A glycine sits in the middle of this binding site, leaving the backbone of a helix exposed between a hydrophobic patch and a cluster of aspartates. It belongs to the target, a nucleotidyltransferase domain-containing protein from Rhodoferax sp.

Target sequence: MRGLLSSYPQIRLAKVYGSRAKGNYREGSDIDIALDAPDMTFDAYLKLCGELDDLLLPWDIDLTLLSHIDTPDLLEHIERVGQMLWQKPL

Starting minibinder, 64 residues: NKLSKEERRELAVRIARRYDTLLRKFIKMIARESGGKVSQQELVRLYRRLRRKMIRIIFEALEQ

In silico complex, binder last:
Amino acid sequence: MRGLLSSYPQIRLAKVYGSRAKGNYREGSDIDIALDAPDMTFDAYLKLCGELDDLLLPWDIDLTLLSHIDTPDLLEHIERVGQMLWQKPL
Amino acid sequence: NKLSKEERRELAVRIARRYDTLLRKFIKMIARESGGKVSQQELVRLYRRLRRKMIRIIFEALEQ
């Protein structure tokens, strides 16, 4: 996964959040990933989603750009519980 | 020899990847034609659903 993320220079960081591994499979994805990538085009975002699906099958992923989130509660949740998956080197 | 289950899945994914550019163009066409009435989140879900379905159909076709 980190190799795939590093292939997209538009991605500044990626965090894992919101996983309901404690038996809370009510619906939604197995893995929730938030990306800080304000310059990522919609086409690149689609392509990345498909490539992650290929790597993470059978798991269902939810990949969300931080710039697409306009819900303060969700942003606050990600900041509080998000764990760094990958960060672009300086 | 016959393809293993793992080899069939890998082949199905490779075939889906060869057509991914066309699928993404199709999704972008829906975005343009809908005039923004279909959200980006819905478009991403449609793309992933169609892509997964394609892989499953190809995988099942390769079983026989």

Every structure and outcome here is a computed prediction, and none has been checked by experiment.

The binder lays two helices across the site. Its first helix reaches target Asp43 with Arg24 and Lys28, and target Asp54 with Arg17. Its second covers target Phe42, Leu46 and the central Gly50, and points arginines at the aspartates. Each step edits the best binder so far, called the parent, and the edits are kept only if the prediction improves.

Step 1 changes Val44 to Trp and Arg51 to Asn, both on the second helix. Val44 rests against target Phe42, Tyr45 and Leu46, while Arg51 hydrogen-bonds to the target's Gly50 backbone and forms a salt bridge with its Asp54. The predicted verdict is a greatly impaired binder. No reliable pose emerges. The indole may be too large for the valine's space, and asparagine lacks arginine's reach and charge.

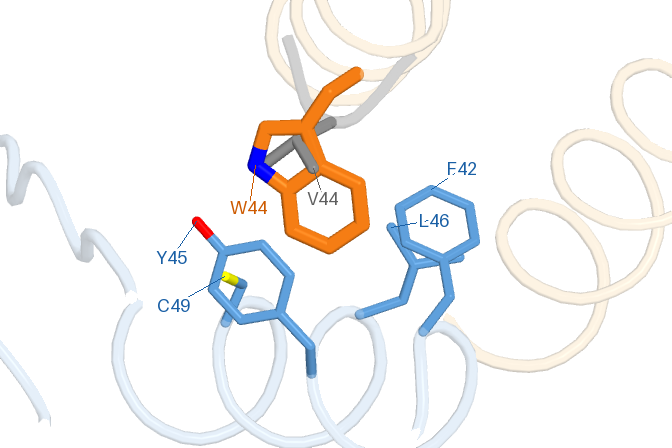
Val44 to Trp, overlaid on the parent's pose, with the old side chain gray, the new one orange, and target Phe42, Tyr45, Leu46 and Cys49 blue. In every panel, a dashed line is a polar contact in that particular model; some don't hold up in repeat predictions, and the text doesn't count them.

Step 2 changes Arg24 to Tyr and Ile27 to Met on the first helix. Both touch target Leu46, and Arg24 also lies against target Lys47 and pairs with Asp43. In the model, the association seems to deteriorate. Tyr24 still meets Leu46 and Lys47, and Met27 adds target Phe42, but the salt bridge is gone. The extra packing may not repay the lost charge pair.

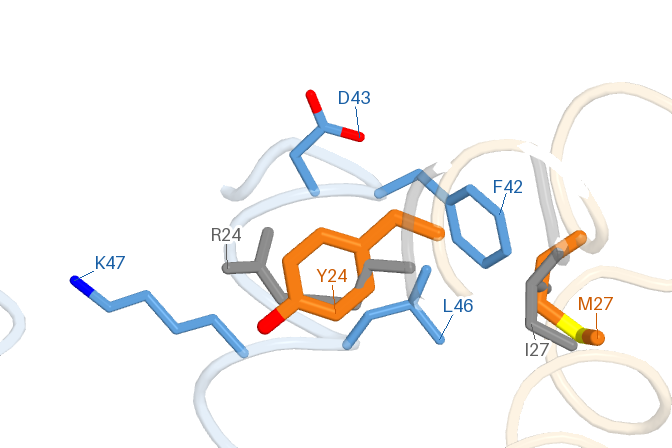
Arg24 to Tyr and Ile27 to Met, with target Phe42, Asp43, Leu46 and Lys47.

Step 3 changes Arg17 to Lys and Arg48 to Asp. Arg17 pairs with target Asp54. Arg48, on the second helix, touches target Cys49, pairs with Asp53 and hydrogen-bonds to the Ile61 backbone. The variant is predicted to rank far below the parent as a binder. Its placement is uncertain. A carboxylate facing Asp53 would probably be repelled, though the shorter lysine may also contribute.

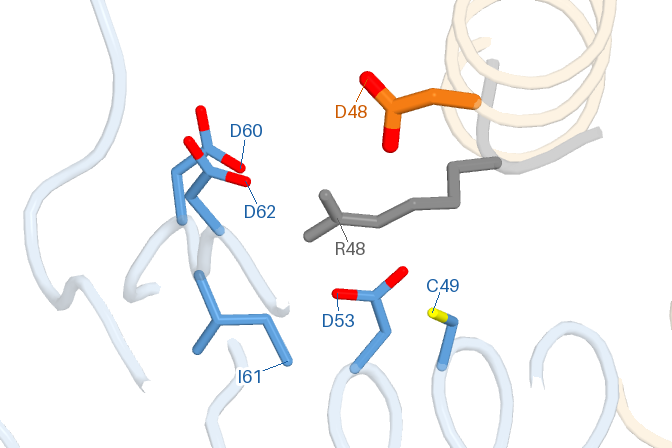
Arg48 to Asp, overlaid on the parent's pose, with target Cys49, Asp53, Asp60, Ile61 and Asp62.

Step 4 changes Arg24 to Lys, Tyr47 to Gln and Arg48 to His. The arginines pair with target Asp43 and Asp53, while the binder's Tyr47 covers target Leu46 and Gly50 and hydrogen-bonds to the Leu46 backbone. The edits leave the predicted hold far looser. No convincing complex forms, perhaps because the smaller side chains fall short of their partners.

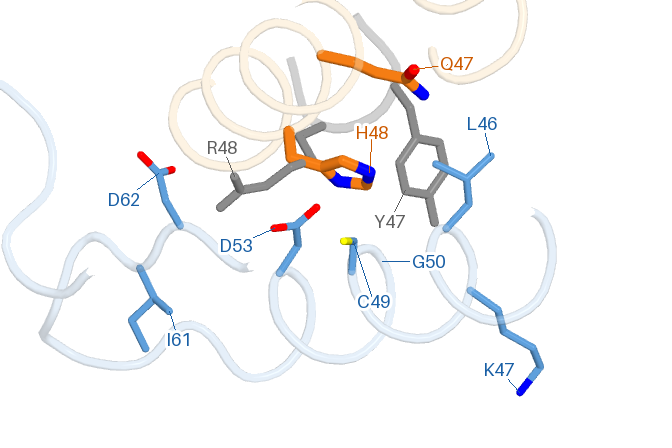
Arg48 to His and Tyr47 to Gln, with target Leu46, Cys49, Gly50, Asp53 and Ile61.

Step 5 changes Arg9 to Gly and Asp20 to Arg, first-helix residues that only graze target Asp54 and Lys47, respectively. The variant is expected to bind less avidly than the parent. It finds no dependable pose, which such faint contacts do not explain. Glycine may destabilize the helix.

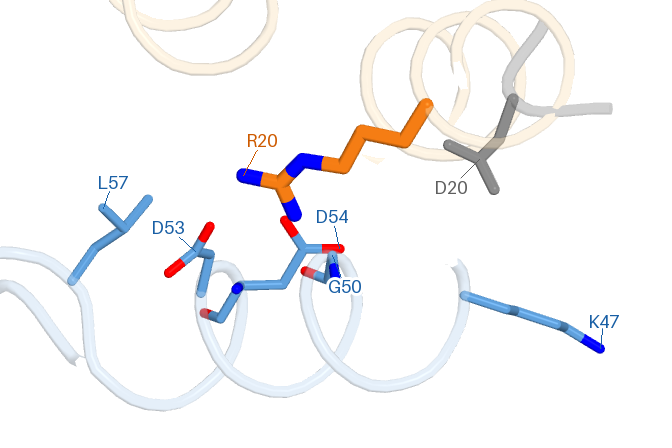
Asp20 to Arg, overlaid on the parent's pose, with target Lys47, Gly50, Asp53 and Asp54.

Step 6 changes Arg17 to Tyr and Leu43 to Ile. Arg17 pairs with target Asp54, and Leu43 leans on target Phe42 from the second helix. The computed verdict is reduced binding. Ile43 keeps its contact, but Tyr17 only brushes target Lys47. Binder Ile27 also leaves target Leu46, and binder Tyr47 leaves target Gly50. The missing salt bridge is a plausible cause.

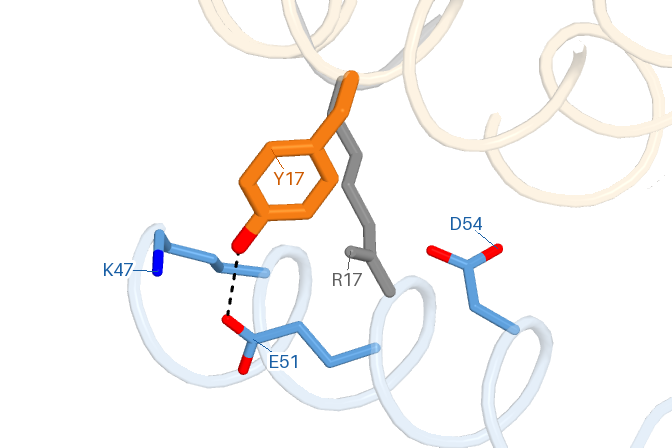
Arg17 to Tyr, with target Lys47, Glu51 and Asp54.

Step 7 changes Val13 to Ile and Thr21 to Glu on the first helix. Val13 touches target Asp54, and Thr21 has no lasting contact. The predicted verdict is an improved binder, and both edits enter the parent. Ile13 keeps Asp54 and reaches target Leu56, while Glu21 stays off the interface. Binder Gln40 now packs against target His68, and binder Arg52 loses its salt bridge to target Asp60. Isoleucine's extra carbon plausibly buries more hydrophobic surface, although its effect cannot be separated from that of Glu21.

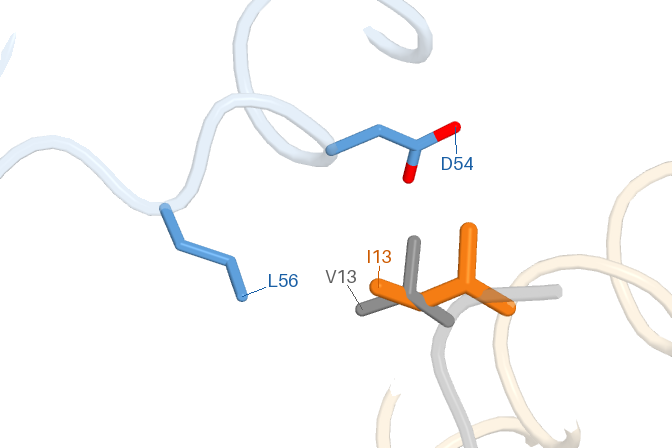
Val13 to Ile, with target Asp54 and Leu56.

Step 8 changes Arg48 to Tyr and Arg51 to Ile. These arginines pair with target Asp53 and Asp54, and each hydrogen-bonds to the target's backbone. The modelled association seems to deteriorate sharply. The binder cannot be placed with confidence, probably because neutral side chains leave the aspartates short of partners.

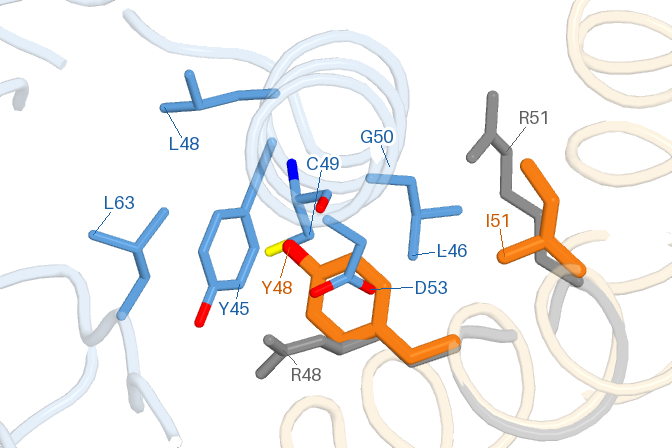
Arg48 to Tyr and Arg51 to Ile, overlaid on the parent's pose, with target Tyr45, Cys49, Gly50 and Asp53.

Step 9 changes Asp20 to Glu and Tyr47 to Trp. Asp20 grazes target Lys47, and Tyr47 lies over target Leu46 and Gly50. As a binder, the variant is expected to rank far below the parent. Glu20 behaves much like the aspartate. Trp47 keeps Leu46 and the backbone hydrogen bond but loses Gly50. Binder Ile27 and Lys28 leave target Phe42, and binder Arg48 leaves target Cys49 while gaining a salt bridge to Asp60. The larger ring may prop the surfaces apart.

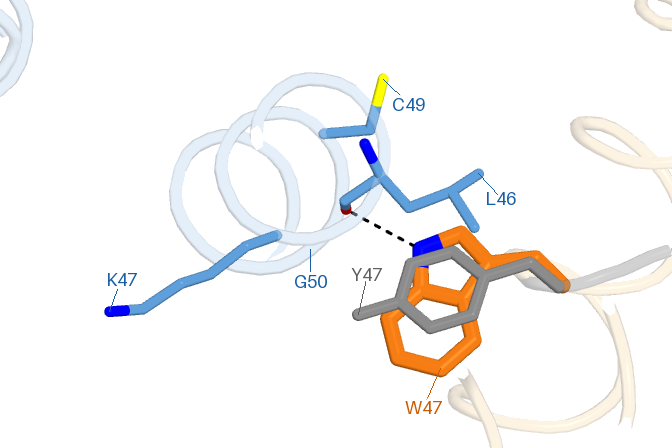
Tyr47 to Trp, with target Leu46, Lys47, Cys49 and Gly50.

Step 10 changes Lys28 to Tyr, Leu43 to Phe and Arg51 to Tyr. Lys28 and Leu43 flank target Phe42, with Lys28 also pairing with target Asp43, and Arg51 engages target Gly50 and Asp54. The edits leave the computed hold much looser. No reliable pose remains. The rings may crowd the interface, and they cannot replace the salt bridges.

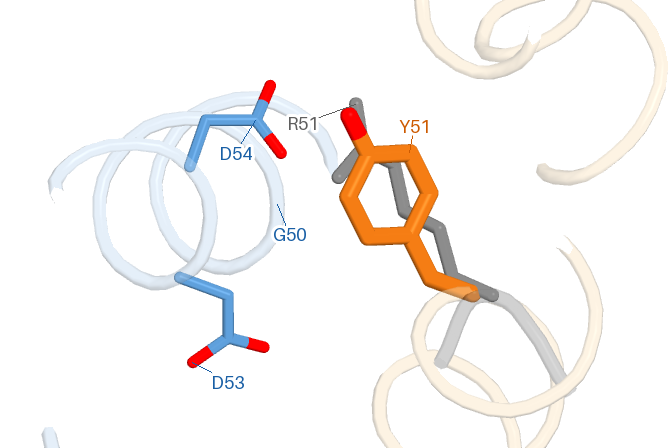
Arg51 to Tyr, overlaid on the parent's pose, with target Gly50, Asp53 and Asp54.

Step 11 changes Arg9 to Asn and Arg17 to Tyr. Arg9 now brushes target Leu56, and Arg17 pairs with target Asp54. The variant is predicted to bind less avidly than the parent. Neither new residue holds a contact. Binder Arg52 regains target Asp60, but binder Ile13, Gln40 and Tyr47 lose packing against target Asp54, His68 and Gly50, respectively. As in step 6, the charge at position 17 appears to help seat the binder.

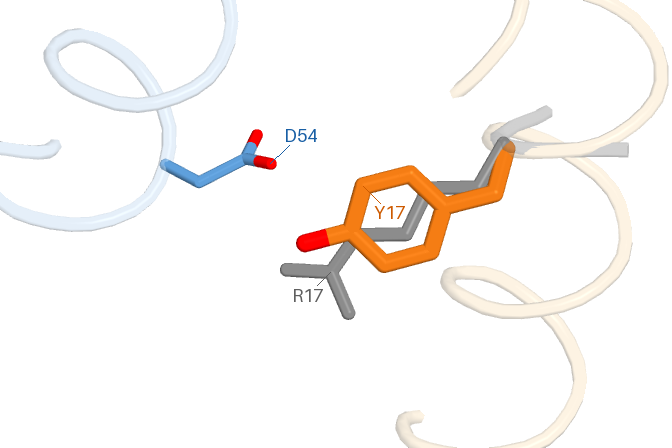
Arg17 to Tyr, with target Asp54.

Step 12 changes Arg17 to Leu and Val44 to Ala. Arg17 pairs with target Asp54, and in this parent Val44 touches target Tyr45 and Cys49. The modelled verdict is reduced binding. Leu17 makes no lasting contact, and Ala44 keeps only Tyr45. Binder Arg45 gains a salt bridge to target Asp62, but the binder's Tyr47 loses its hydrogen bond, and its Ile13 and Arg24 lose some packing. Either edit could be responsible.

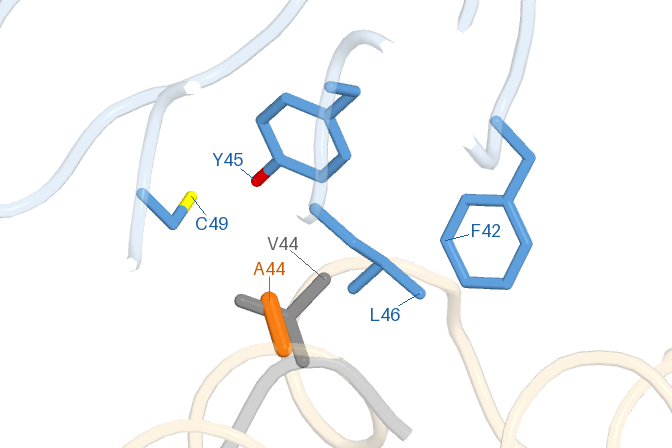
Val44 to Ala, with target Phe42, Tyr45, Leu46 and Cys49.

Step 13 changes Lys28 to Leu and Gln40 to Lys. Both touch target Phe42, with Lys28 pairing with target Asp43 and Gln40 hydrogen-bonding to target His68. The computed verdict is an improved binder, and both edits are carried forward. Leu28 lies against Phe42 and Asp43, and Lys40 against Phe42 and His68. The salt bridge and hydrogen bond disappear, as does binder Ile27's contact with Phe42. The contacts do not clearly explain the gain, though leucine may be a better neighbour for the aromatic ring.

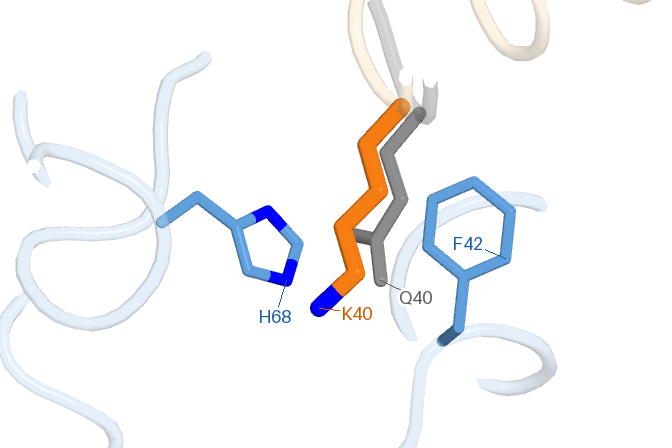
Gln40 to Lys, with target Phe42 and His68.

Step 14 changes Arg8 to Lys, Arg9 to Glu and Val44 to Ala. Arg8 is off the interface, Arg9 rests on target Leu56, and Val44 sits among target Tyr45, Leu46 and Cys49. The predicted association seems to deteriorate. Lys8 and Glu9 hold no contacts, Ala44 retains only Tyr45, and binder Tyr47 again loses its hydrogen bond. The resemblance to step 12 suggests that alanine underfills this space.

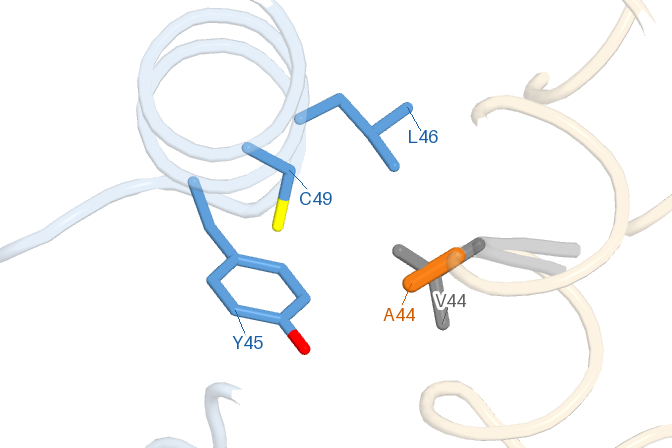
Val44 to Ala, with target Tyr45, Leu46 and Cys49.

Step 15 changes Arg17 to Ser and Arg51 to Met. These arginines converge on target Asp54, one from each helix. The variant is computed to rank far below the parent as a binder. It has no trustworthy pose. Methionine offers much of arginine's length without its charge, so Asp54 is probably left unpaired from both sides.

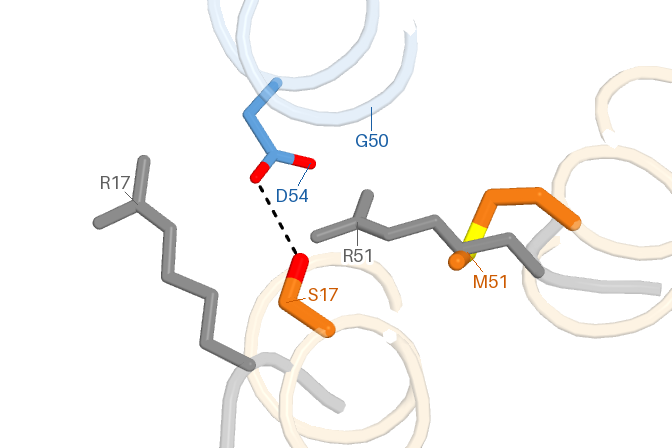
Arg51 to Met and Arg17 to Ser, with target Gly50 and Asp54.

Step 16 changes Asp20 to Pro and Arg51 to Leu. Asp20 skims target Lys47, while Arg51 bonds to target Gly50 and Asp54. The edits leave the expected hold far looser. The model settles on no clear complex. Proline likely disrupts the first helix, and leucine cannot make arginine's polar interactions.

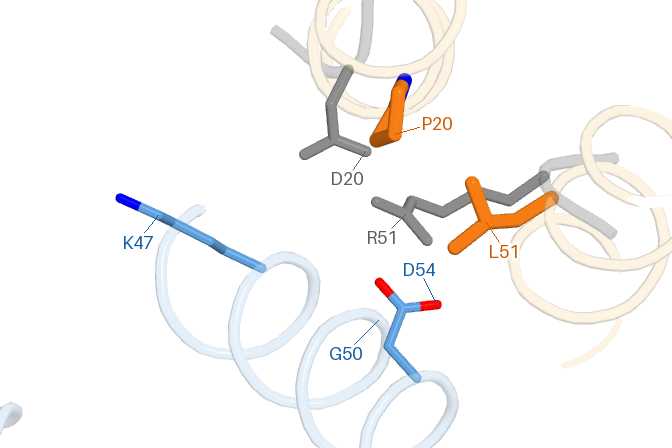
Arg51 to Leu and Asp20 to Pro, with target Lys47, Gly50 and Asp54.

Step 17 changes Lys40 to Arg, Arg51 to Tyr and Ile55 to Tyr along the second helix. Lys40 touches target Phe42 and His68, Arg51 engages target Gly50 and Asp54, and Ile55 grazes that same aspartate. The variant is predicted to bind far less avidly than the parent. Its pose is unresolved, as with every earlier replacement of Arg51, which makes that edit the leading suspect.

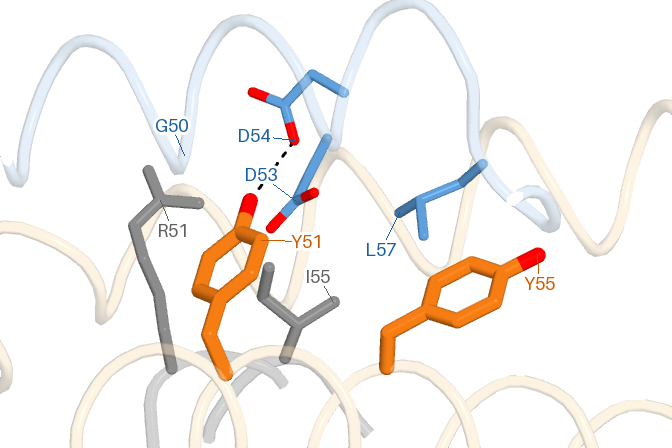
Arg51 to Tyr and Ile55 to Tyr, with target Gly50, Asp53, Asp54 and Leu57.

Step 18 changes Asn1 to Ser, Arg8 to Lys and Arg9 to Glu. Of these residues near the binder's N terminus, only Arg9 touches the target, at Leu56. The predicted verdict is improved binding, and all three edits join the parent. Glu9 rests on Leu56 and the others stay clear, so the contacts do not explain the gain. Step 14 shares two of these edits, which points toward Val44 to Ala as the liability there.

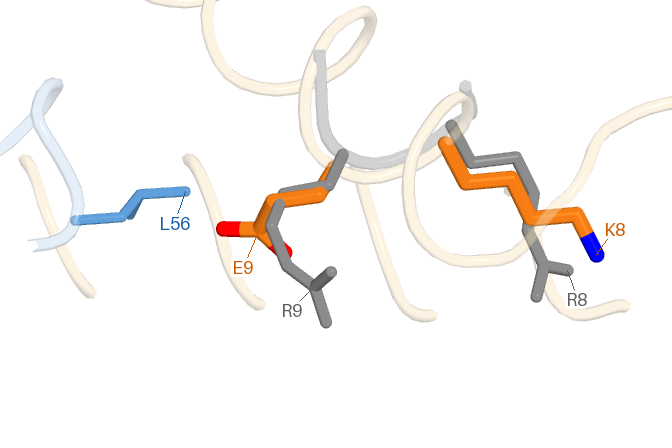
Arg9 to Glu and Arg8 to Lys, with target Leu56.

Step 19 changes Leu3 to Met, Lys25 to Glu and Val44 to Ala. Leu3, in the opening loop, and Lys25, on the first helix, have no lasting contacts, whereas Val44 meets target Tyr45, Leu46 and Cys49. The modelled verdict is an impaired binder. Ala44 again keeps only Tyr45. Binder Gln41 gains a hydrogen bond to the backbone of target His68, but binder Tyr47 loses its own and leaves target Gly50. Valine probably both fills space and helps position this tyrosine, one helical turn away.

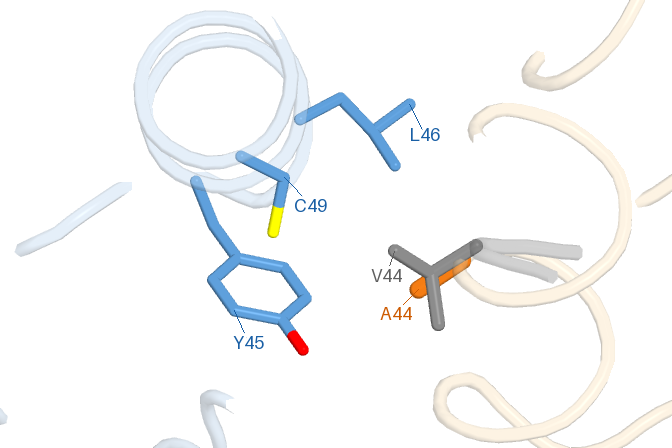
Val44 to Ala, with target Tyr45, Leu46 and Cys49.

The best design is the one from step 18, predicted to bind far better than the start. It carries Val13 to Ile and Thr21 to Glu from step 7, Lys28 to Leu and Gln40 to Lys from step 13, and Asn1 to Ser, Arg8 to Lys and Arg9 to Glu from step 18.

Final sequence: SKLSKEEKEELAIRIARRYDELLRKFILMIARESGGKVSKQELVRLYRRLRRKMIRIIFEALEQ

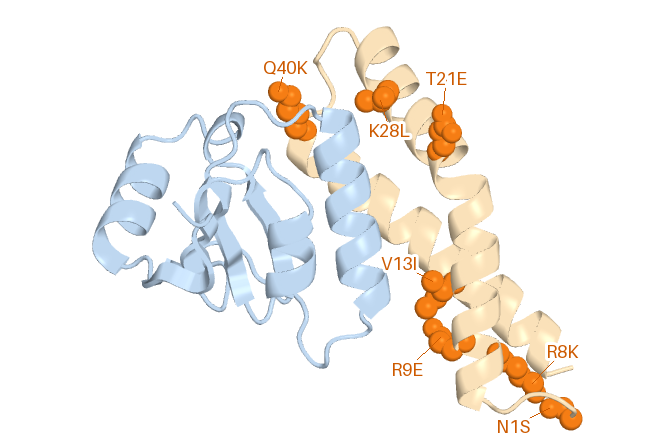
The whole final complex, with the target pale blue, the binder pale orange and the side chains that differ from the start as orange spheres.

For this target, the predictions favor arginines arranged around a closely fitted hydrophobic centre. Binder Arg17 and Arg51 pair with target Asp54, Arg48 with target Asp53, and Arg24 with target Asp43. Arg48 and Arg51 also hydrogen-bond to the target's backbone, a double role that suits the guanidinium group. In the centre, the favored fit is binder Val44 against target Tyr45, Leu46 and Cys49, with binder Ile27 on Leu46 and Tyr47 over Gly50. At the edges, the predictions favor binder Ile13 beside target Leu56, and binder Leu28, Leu43 and the long chain of Lys40 around target Phe42.

Because every step combines edits, these preferences are inferences, firmest where a pattern repeats, as at binder positions 17, 44, 48 and 51. The predictions argue against replacing those arginines, facing the aspartates with an acid at position 48, shrinking Val44 to alanine, putting tryptophan at 44 or 47, and placing glycine or proline within the first helix.